Single-residue edits in a minibinder against an actinomycete DUF3253 domain-containing protein

The site on this target, a DUF3253 domain-containing protein from Actinomycetes, is crowded with arginines, among which lie a few nonpolar side chains and a glycine–proline loop. A binder must cover this mixed surface while compensating the charged groups for the water they lose. All binding effects described here are inferred from computed structures, and none has been tested by experiment.

Target sequence: MPSGAAPEARWCSGACRRAKLTSLDRELESRLRERLATLSASVTLCPSEIARQVGSDGDGHGDWRELMEPTRRAARRLVAEGVAEITQRGAVVDPSTARGPIRIRPAR

Starting binder, 77 residues: QSYSYREIRDWFEDDARDFPDYPALERMFDRVRSRRDADRALAEFRRRYGGVPGARELEDDLLFIFFEVADYKRRNR

A model of the two together, with the target as the first chain:
Amino acid sequence: MPSGAAPEARWCSGACRRAKLTSLDRELESRLRERLATLSASVTLCPSEIARQVGSDGDGHGDWRELMEPTRRAARRLVAEGVAEITQRGAVVDPSTARGPIRIRPAR
Amino acid sequence: QSYSYREIRDWFEDDARDFPDYPALERMFDRVRSRRDADRALAEFRRRYGGVPGARELEDDLLFIFFEVADYKRRNR
């Protein structure tokens, strides 16, 4: 009988859900990374470009608009890696506190 | 994230206030009540202003703003 394992395993239901969402998050991040690698340093892109691309490549299960927030999260991970910057109105912003429309560009 | 109407309106004003045809943009914003309305408004913006310098950058912001106001109005109907 499994005893003492439940609290340690423990946060698995969260991990299981994160693993499912992580698959989609990985795809969005990979596409964003690929796109950023082809941009000149002064060019920005809107998250909707990635959301539409991934949404159109899928089976049509979801509205590409539902991918906007996951794409913004992917952009924040790429900022943490040092490969991207997030801007608002032309200024680099702190990804963790930014609210409103953003743009994404390769890190300088 | 769930944004208030005031935040969404402020983002719109910040981007749109200096646009030469601001009254048209304000009417587009005010008419958005659904995601279909947002799509129509963005298509109208692109059709009317797609050749204007800077319009593409504005359209990118309006895409976020119009869909957020559409979602706000859906939640609050």

Initially, the binder's first helix lies along the target loops bearing Arg89, Arg99, Gly100 and Pro101. Its third helix meets target Arg65, and its fourth spans the surface from target Ser48 and Trp64 to Pro101 and Arg103. Each round makes one edit to the parent, the best design so far.

Round 1. Changing aspartate 30 to leucine is predicted to be neutral. Neither side chain keeps steady contact with the target from this position in the binder's second helix, which may explain why losing the charge matters so little. The parent is unchanged.

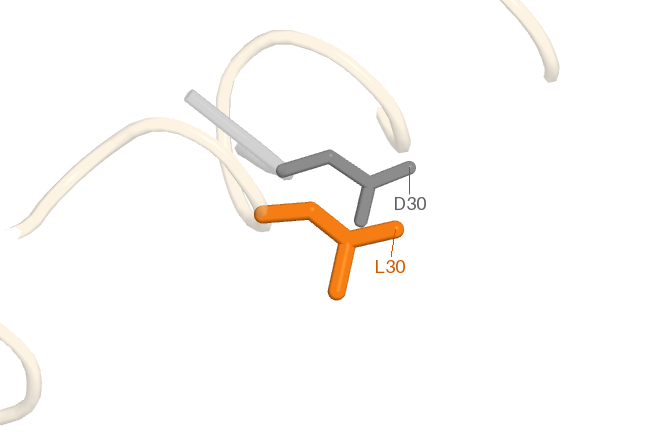
Aspartate 30 to leucine, with no target residue close enough to draw; close-ups show the old side chain in gray, the new in orange and target residues in blue. The close-ups each come from a single predicted structure, whose polar contacts are dashed; a bond that most other predictions lack is treated as absent in the text.

Round 2. The edit of aspartate 61 to glutamate is disfavored by the calculation. In the fourth helix, binder Asp61 rests against target Pro101 and forms a salt bridge with Arg103. Glutamate keeps the charge, yet the variant cannot be placed reliably on the target. Its extra methylene may be hard to accommodate. Aspartate stays.

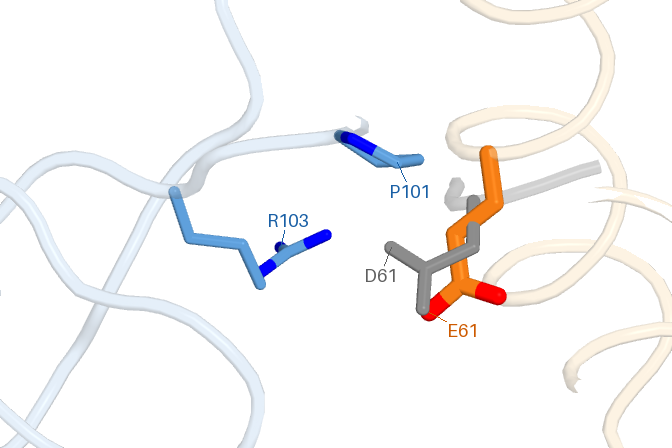
Aspartate 61 to glutamate, with target Pro101 and Arg103.

Round 3. With aspartate 61 changed to proline, the design is predicted to bind worse. Again the binding mode is uncertain. Proline cannot pair with target Arg103 and tends to distort helices. Together, the two variants suggest that this position needs aspartate's compact geometry, and it is retained.

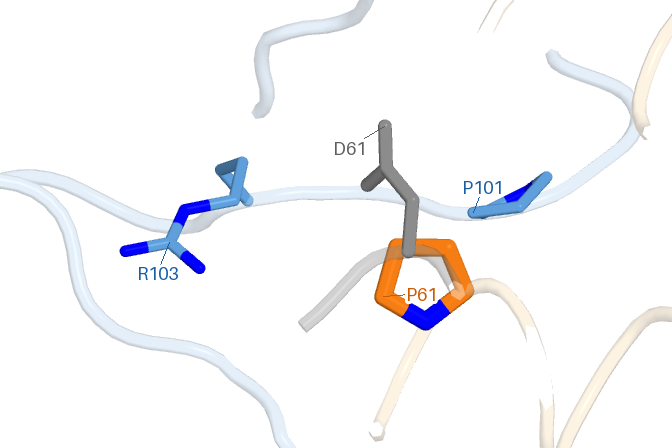
Aspartate 61 to proline, with target Pro101 and Arg103.

Round 4. Changing phenylalanine 67 to methionine is predicted to be beneficial. The phenyl ring, on the fourth helix, lies against target Arg65. Methionine keeps that contact and also reaches target Met68, perhaps because a flexible chain follows the surface better than a rigid ring. The gain comes despite binder Arg46 approaching the like-charged target Arg52. This variant becomes the parent.

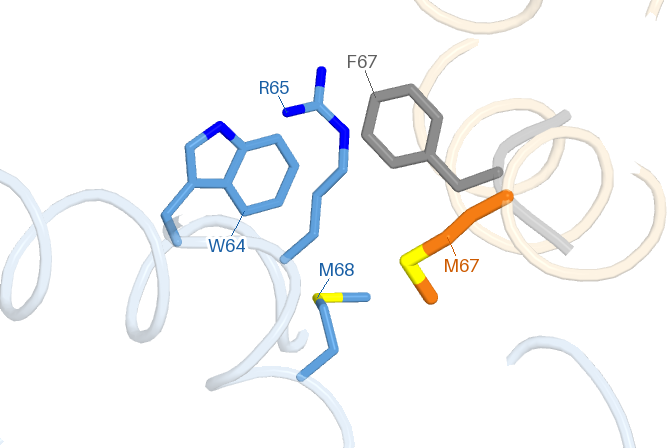
Phenylalanine 67 to methionine, with target Trp64, Arg65 and Met68.

Round 5. The calculation strongly disfavors changing glutamate 7 to proline. Binder Glu7, in the first helix, forms a salt bridge with target Arg99, whereas the variant has no dependable bound arrangement. Proline removes the carboxylate and may also disturb the helix. The edit is discarded.

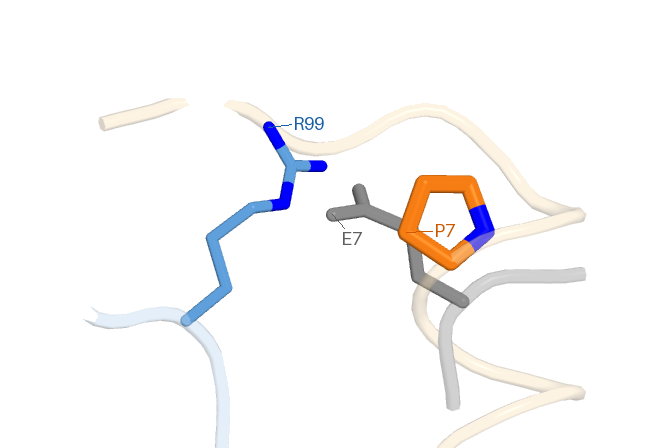
Glutamate 7 to proline, with target Arg99.

Round 6. After phenylalanine 64 is changed to tyrosine, the design is predicted to bind much better. Both rings sit against target Arg72, Gly100 and Pro101, so the differences lie elsewhere along the fourth helix. Binder Asp60 takes over the salt bridge to target Arg103 from binder Asp61. Binder Glu57 loses its backbone hydrogen bond to that arginine, and binder Leu63 loses contact with target Met68. The hydroxyl may suit the polar surroundings and reseat the helix slightly, although no hydrogen bond from it is evident. Tyr64 is carried forward.

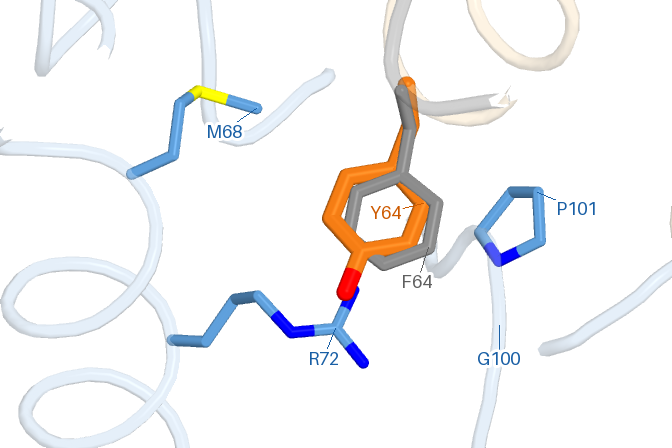
Phenylalanine 64 to tyrosine, with target Met68, Arg72, Gly100 and Pro101.

Round 7. The edit of aspartate 15 to tyrosine is favored by the calculation. Binder Asp15, in the first helix, began with a salt bridge to target Arg89, but in the parent it only grazes Arg89 and Pro101. Tyrosine rests against both and hydrogen-bonds to the Pro101 backbone. A broad ring with a polar tip seems well matched to these loops, and it enters the parent.

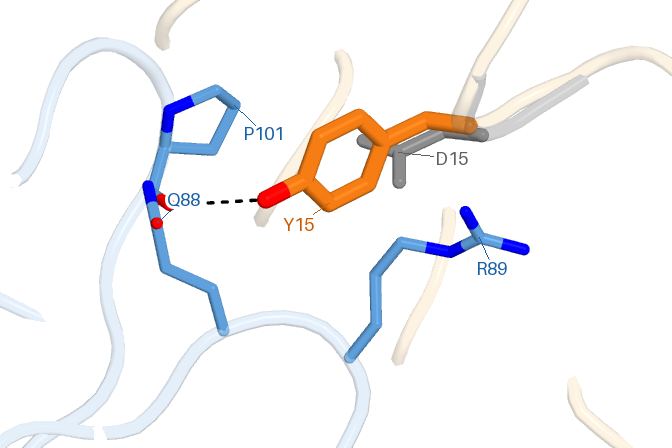
Aspartate 15 to tyrosine, with target Gln88, Arg89 and Pro101.

Round 8. Changing glutamate 68 to glutamine is predicted to be strongly deleterious. Neither residue has a lasting target contact from the fourth helix, but the interface shifts. Binder Asp60 gains a hydrogen bond to target Ser48 and a salt bridge to Arg52. Meanwhile, binder Tyr15 loses its hydrogen bond to target Pro101, binder Arg35 its salt bridge to target Asp63, and binder Leu63 its contact with target Ser48. The effect appears indirect, possibly involving overall charge or helix placement. Glu68 is kept.

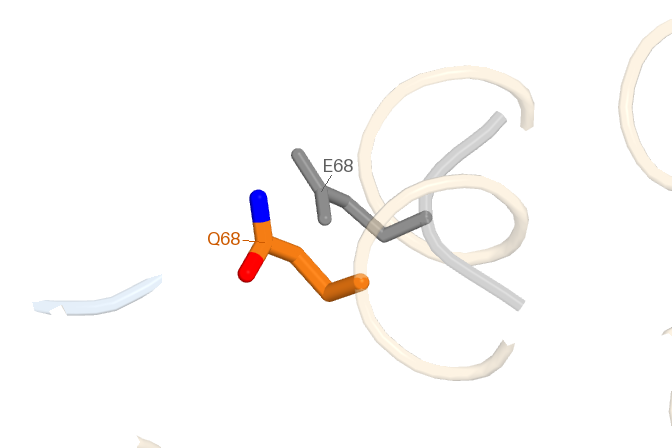
Glutamate 68 to glutamine, with no target residue close enough to draw.

Round 9. With tryptophan 11 changed to glutamine, much worse binding is predicted. The indole projects from the first helix onto target Arg99 and Gly100, and without it the modelled complex is poorly defined. Glutamine probably lacks the flat surface needed to cover an arginine and the exposed backbone of a glycine. Tryptophan remains.

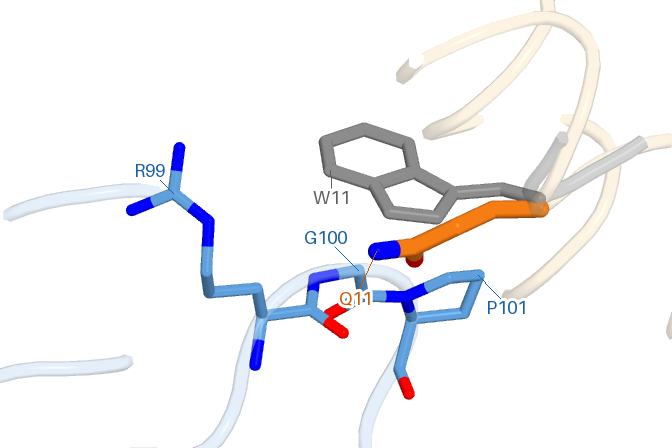
Tryptophan 11 to glutamine, laid onto the parent's pose, with target Arg99, Gly100 and Pro101.

Round 10. The edit of glutamine 1 to phenylalanine is predicted to be deleterious. At the binder's N-terminus, glutamine only brushes target Arg99, and phenylalanine finds no consistent partner. So small a change in contacts does not readily explain the result. The parent stands.

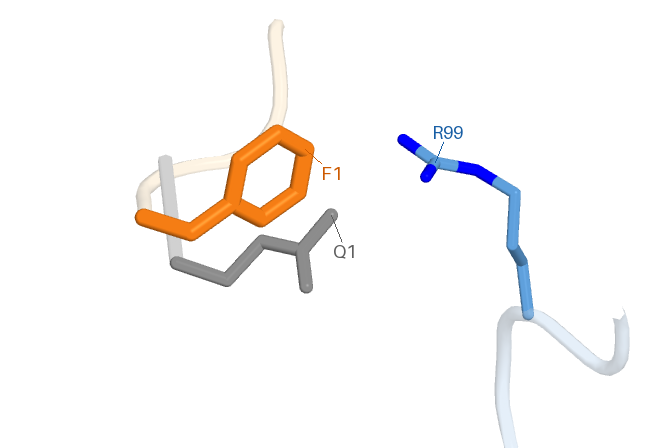
Glutamine 1 to phenylalanine, with target Arg99.

Round 11. Changing leucine 63 to glutamate yields a design predicted to bind better. Leucine, on the fourth helix, lies against target Ser48 and Trp64. Glutamate preserves the Trp64 contact while adding a hydrogen bond to Ser48 and a salt bridge to target Arg52. Its methylenes and carboxylate apparently satisfy the nonpolar and polar parts of this patch together. The edit is adopted.

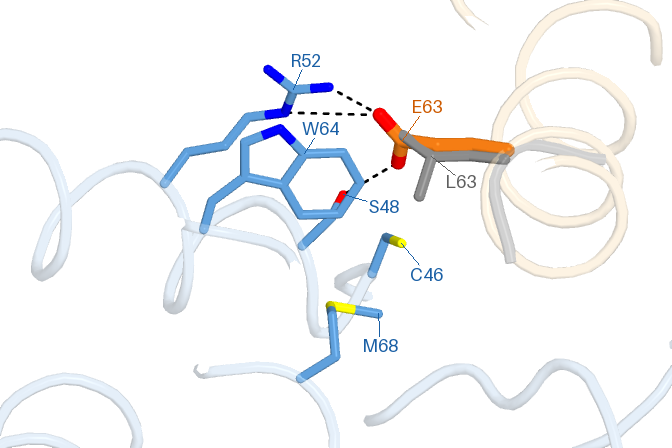
Leucine 63 to glutamate, with target Cys46, Ser48, Arg52, Trp64 and Met68.

Round 12. Changing glutamate 63 to glycine is strongly disfavored by the calculation. The position loses its contacts with target Ser48, Arg52 and Trp64, and glycine may also loosen the helix. A new salt bridge between binder Asp14 and target Arg89 evidently does not compensate. Glu63 stays.

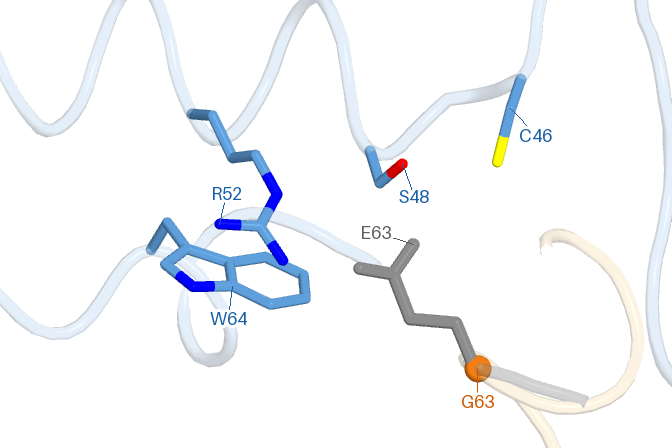
Glutamate 63 to glycine, with target Cys46, Ser48, Arg52 and Trp64.

Round 13. The edit of tyrosine 15 to glutamate is predicted to be highly deleterious. It removes the ring that covers target Arg89 and Pro101 and the hydrogen bond to the latter's backbone, and no convincing binding mode emerges. Loss of the ring may be only part of the cause, since earlier parents tolerate aspartate here. The longer acid may also fit poorly. Tyrosine is retained.

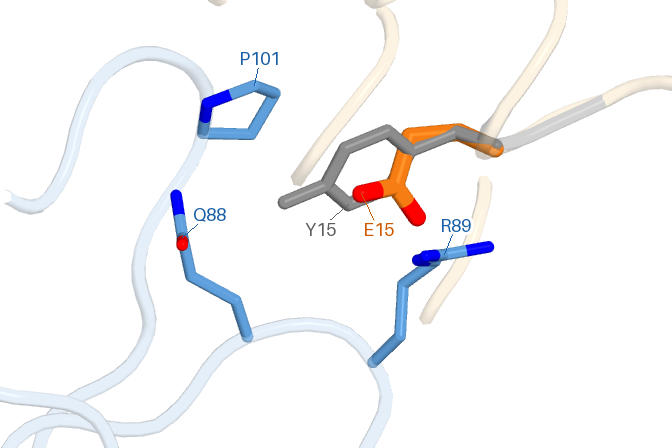
Tyrosine 15 to glutamate, laid onto the parent's pose, with target Gln88, Arg89 and Pro101.

Round 14. When aspartate 39 is changed to valine, the design is predicted to bind far worse. Binder Asp39 forms a salt bridge from the third helix to target Arg65, and the variant's position on the target is unresolved. Valine cannot balance that charge, and its branched side chain is less suited to a helix. The edit is dropped.

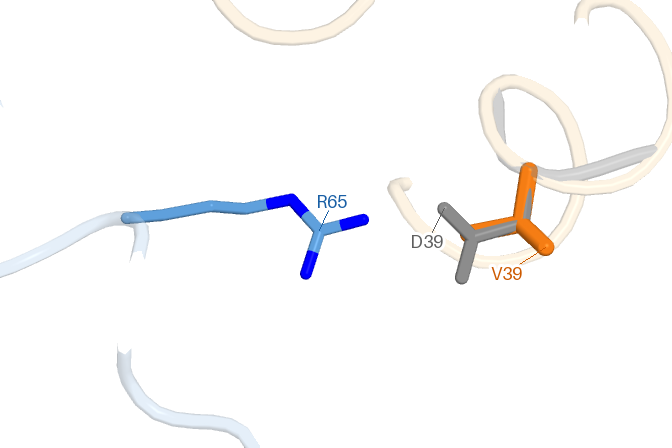
Aspartate 39 to valine, laid onto the parent's pose, with target Arg65.

Round 15. The calculation heavily disfavors changing glutamate 63 to aspartate. The shorter acid still touches target Trp64 and pairs with Arg52, and it adds a salt bridge to Arg65, but the hydrogen bond to Ser48 disappears. Target Arg103 trades binder Asp60 for its earlier partners, Glu57 and Asp61, while binder Arg35 moves away from target Arg65. Charge alone thus seems insufficient: both leucine and glutamate engage target Ser48, whereas glycine and aspartate do not. The parent keeps glutamate.

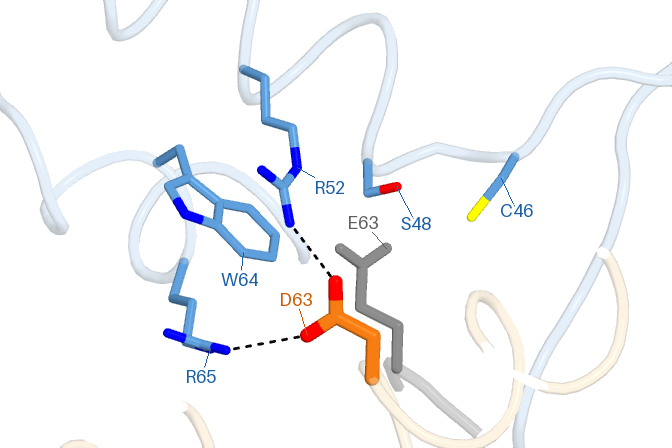
Glutamate 63 to aspartate, with target Cys46, Ser48, Arg52, Trp64 and Arg65.

Round 16. Changing arginine 17 to glutamate is predicted to be strongly deleterious. In the first helix, binder Arg17 sits near the like-charged target Arg89, and glutamate converts this into a salt bridge, so the local contacts do not explain the loss. As in round 15, binder Glu57 and Asp61 regain their bonds to target Arg103, which may signal a less favorable seating of the fourth helix. Arg17 remains.

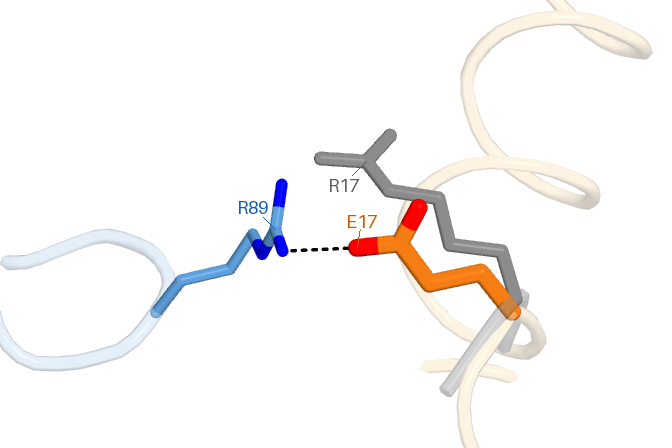
Arginine 17 to glutamate, with target Arg89.

Round 17. The edit of serine 34 to asparagine is predicted to be neutral. Both are small polar residues, and neither engages the target steadily from this binder loop. Serine is left in place.

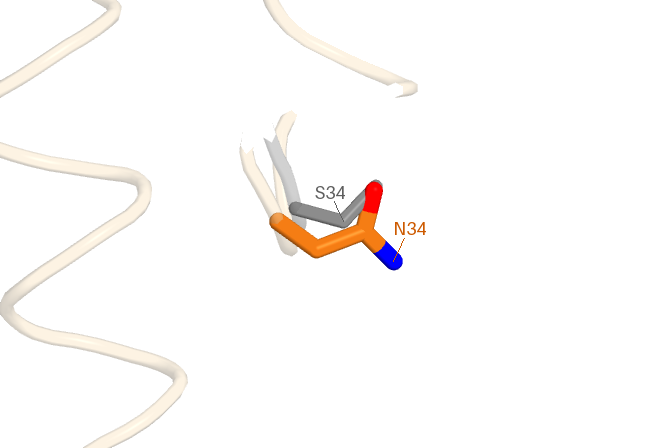
Serine 34 to asparagine, with no target residue close enough to draw.

Round 18. With glutamate 7 changed to glycine, the design is predicted to bind much worse. The salt bridge to target Arg99 is no longer possible, and the complex lacks a reliable arrangement. Glycine and proline both remove the charge and both form helices poorly, so these causes cannot be separated. Glu7 is kept.

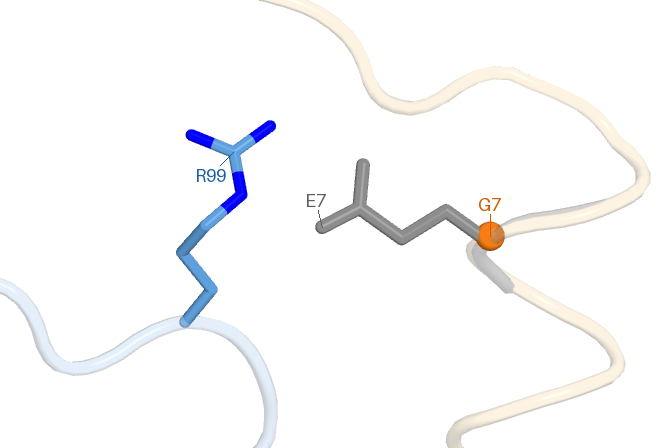
Glutamate 7 to glycine, laid onto the parent's pose, with target Arg99.

The best design is the parent established in round 11, carrying Tyr15, Glu63, Tyr64 and Met67. It is predicted to bind much better than the starting binder, and its interface is modelled with confidence.

Final sequence: QSYSYREIRDWFEDYARDFPDYPALERMFDRVRSRRDADRALAEFRRRYGGVPGARELEDDLEYIFMEVADYKRRNR

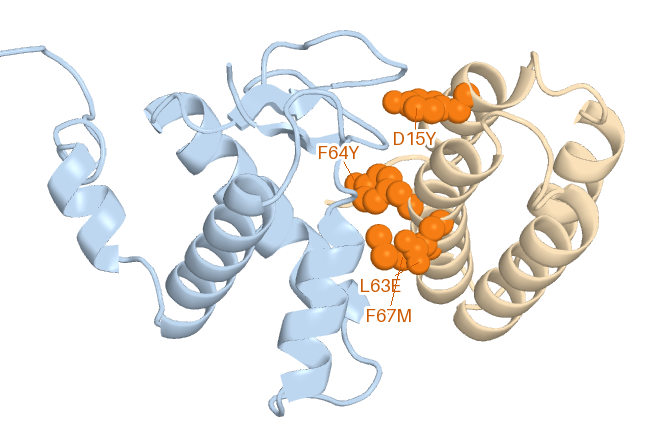
The final complex, with the target in pale blue, the binder in pale orange and side chains that differ from the start as orange spheres.

The predictions favor aromatic cover over the target's Arg99–Pro101 loop. Binder Trp11, Tyr15 and Tyr64 supply it, with Tyr15 also covering target Arg89 and hydrogen-bonding to the Pro101 backbone. At binder position 67, flexible methionine is preferred to phenylalanine against target Trp64, Arg65 and Met68.

Around these contacts, the predictions favor precisely placed acids. Binder Glu7 pairs with target Arg99, Asp39 with Arg65, and Asp60 with Arg103. Binder position 63 is best served by glutamate, which engages target Ser48, Arg52 and Trp64 together, while binder position 61 prefers aspartate beside target Pro101.

The calculations argue against proline or glycine at the helical contacts tested, and against treating aspartate and glutamate as interchangeable. They also discourage adding acids simply because an arginine is near, as at binder positions 15 and 17. Distance from the target is no guarantee of tolerance: the edits at binder positions 30 and 34 are predicted to be neutral, but the predictions strongly favor keeping Glu68.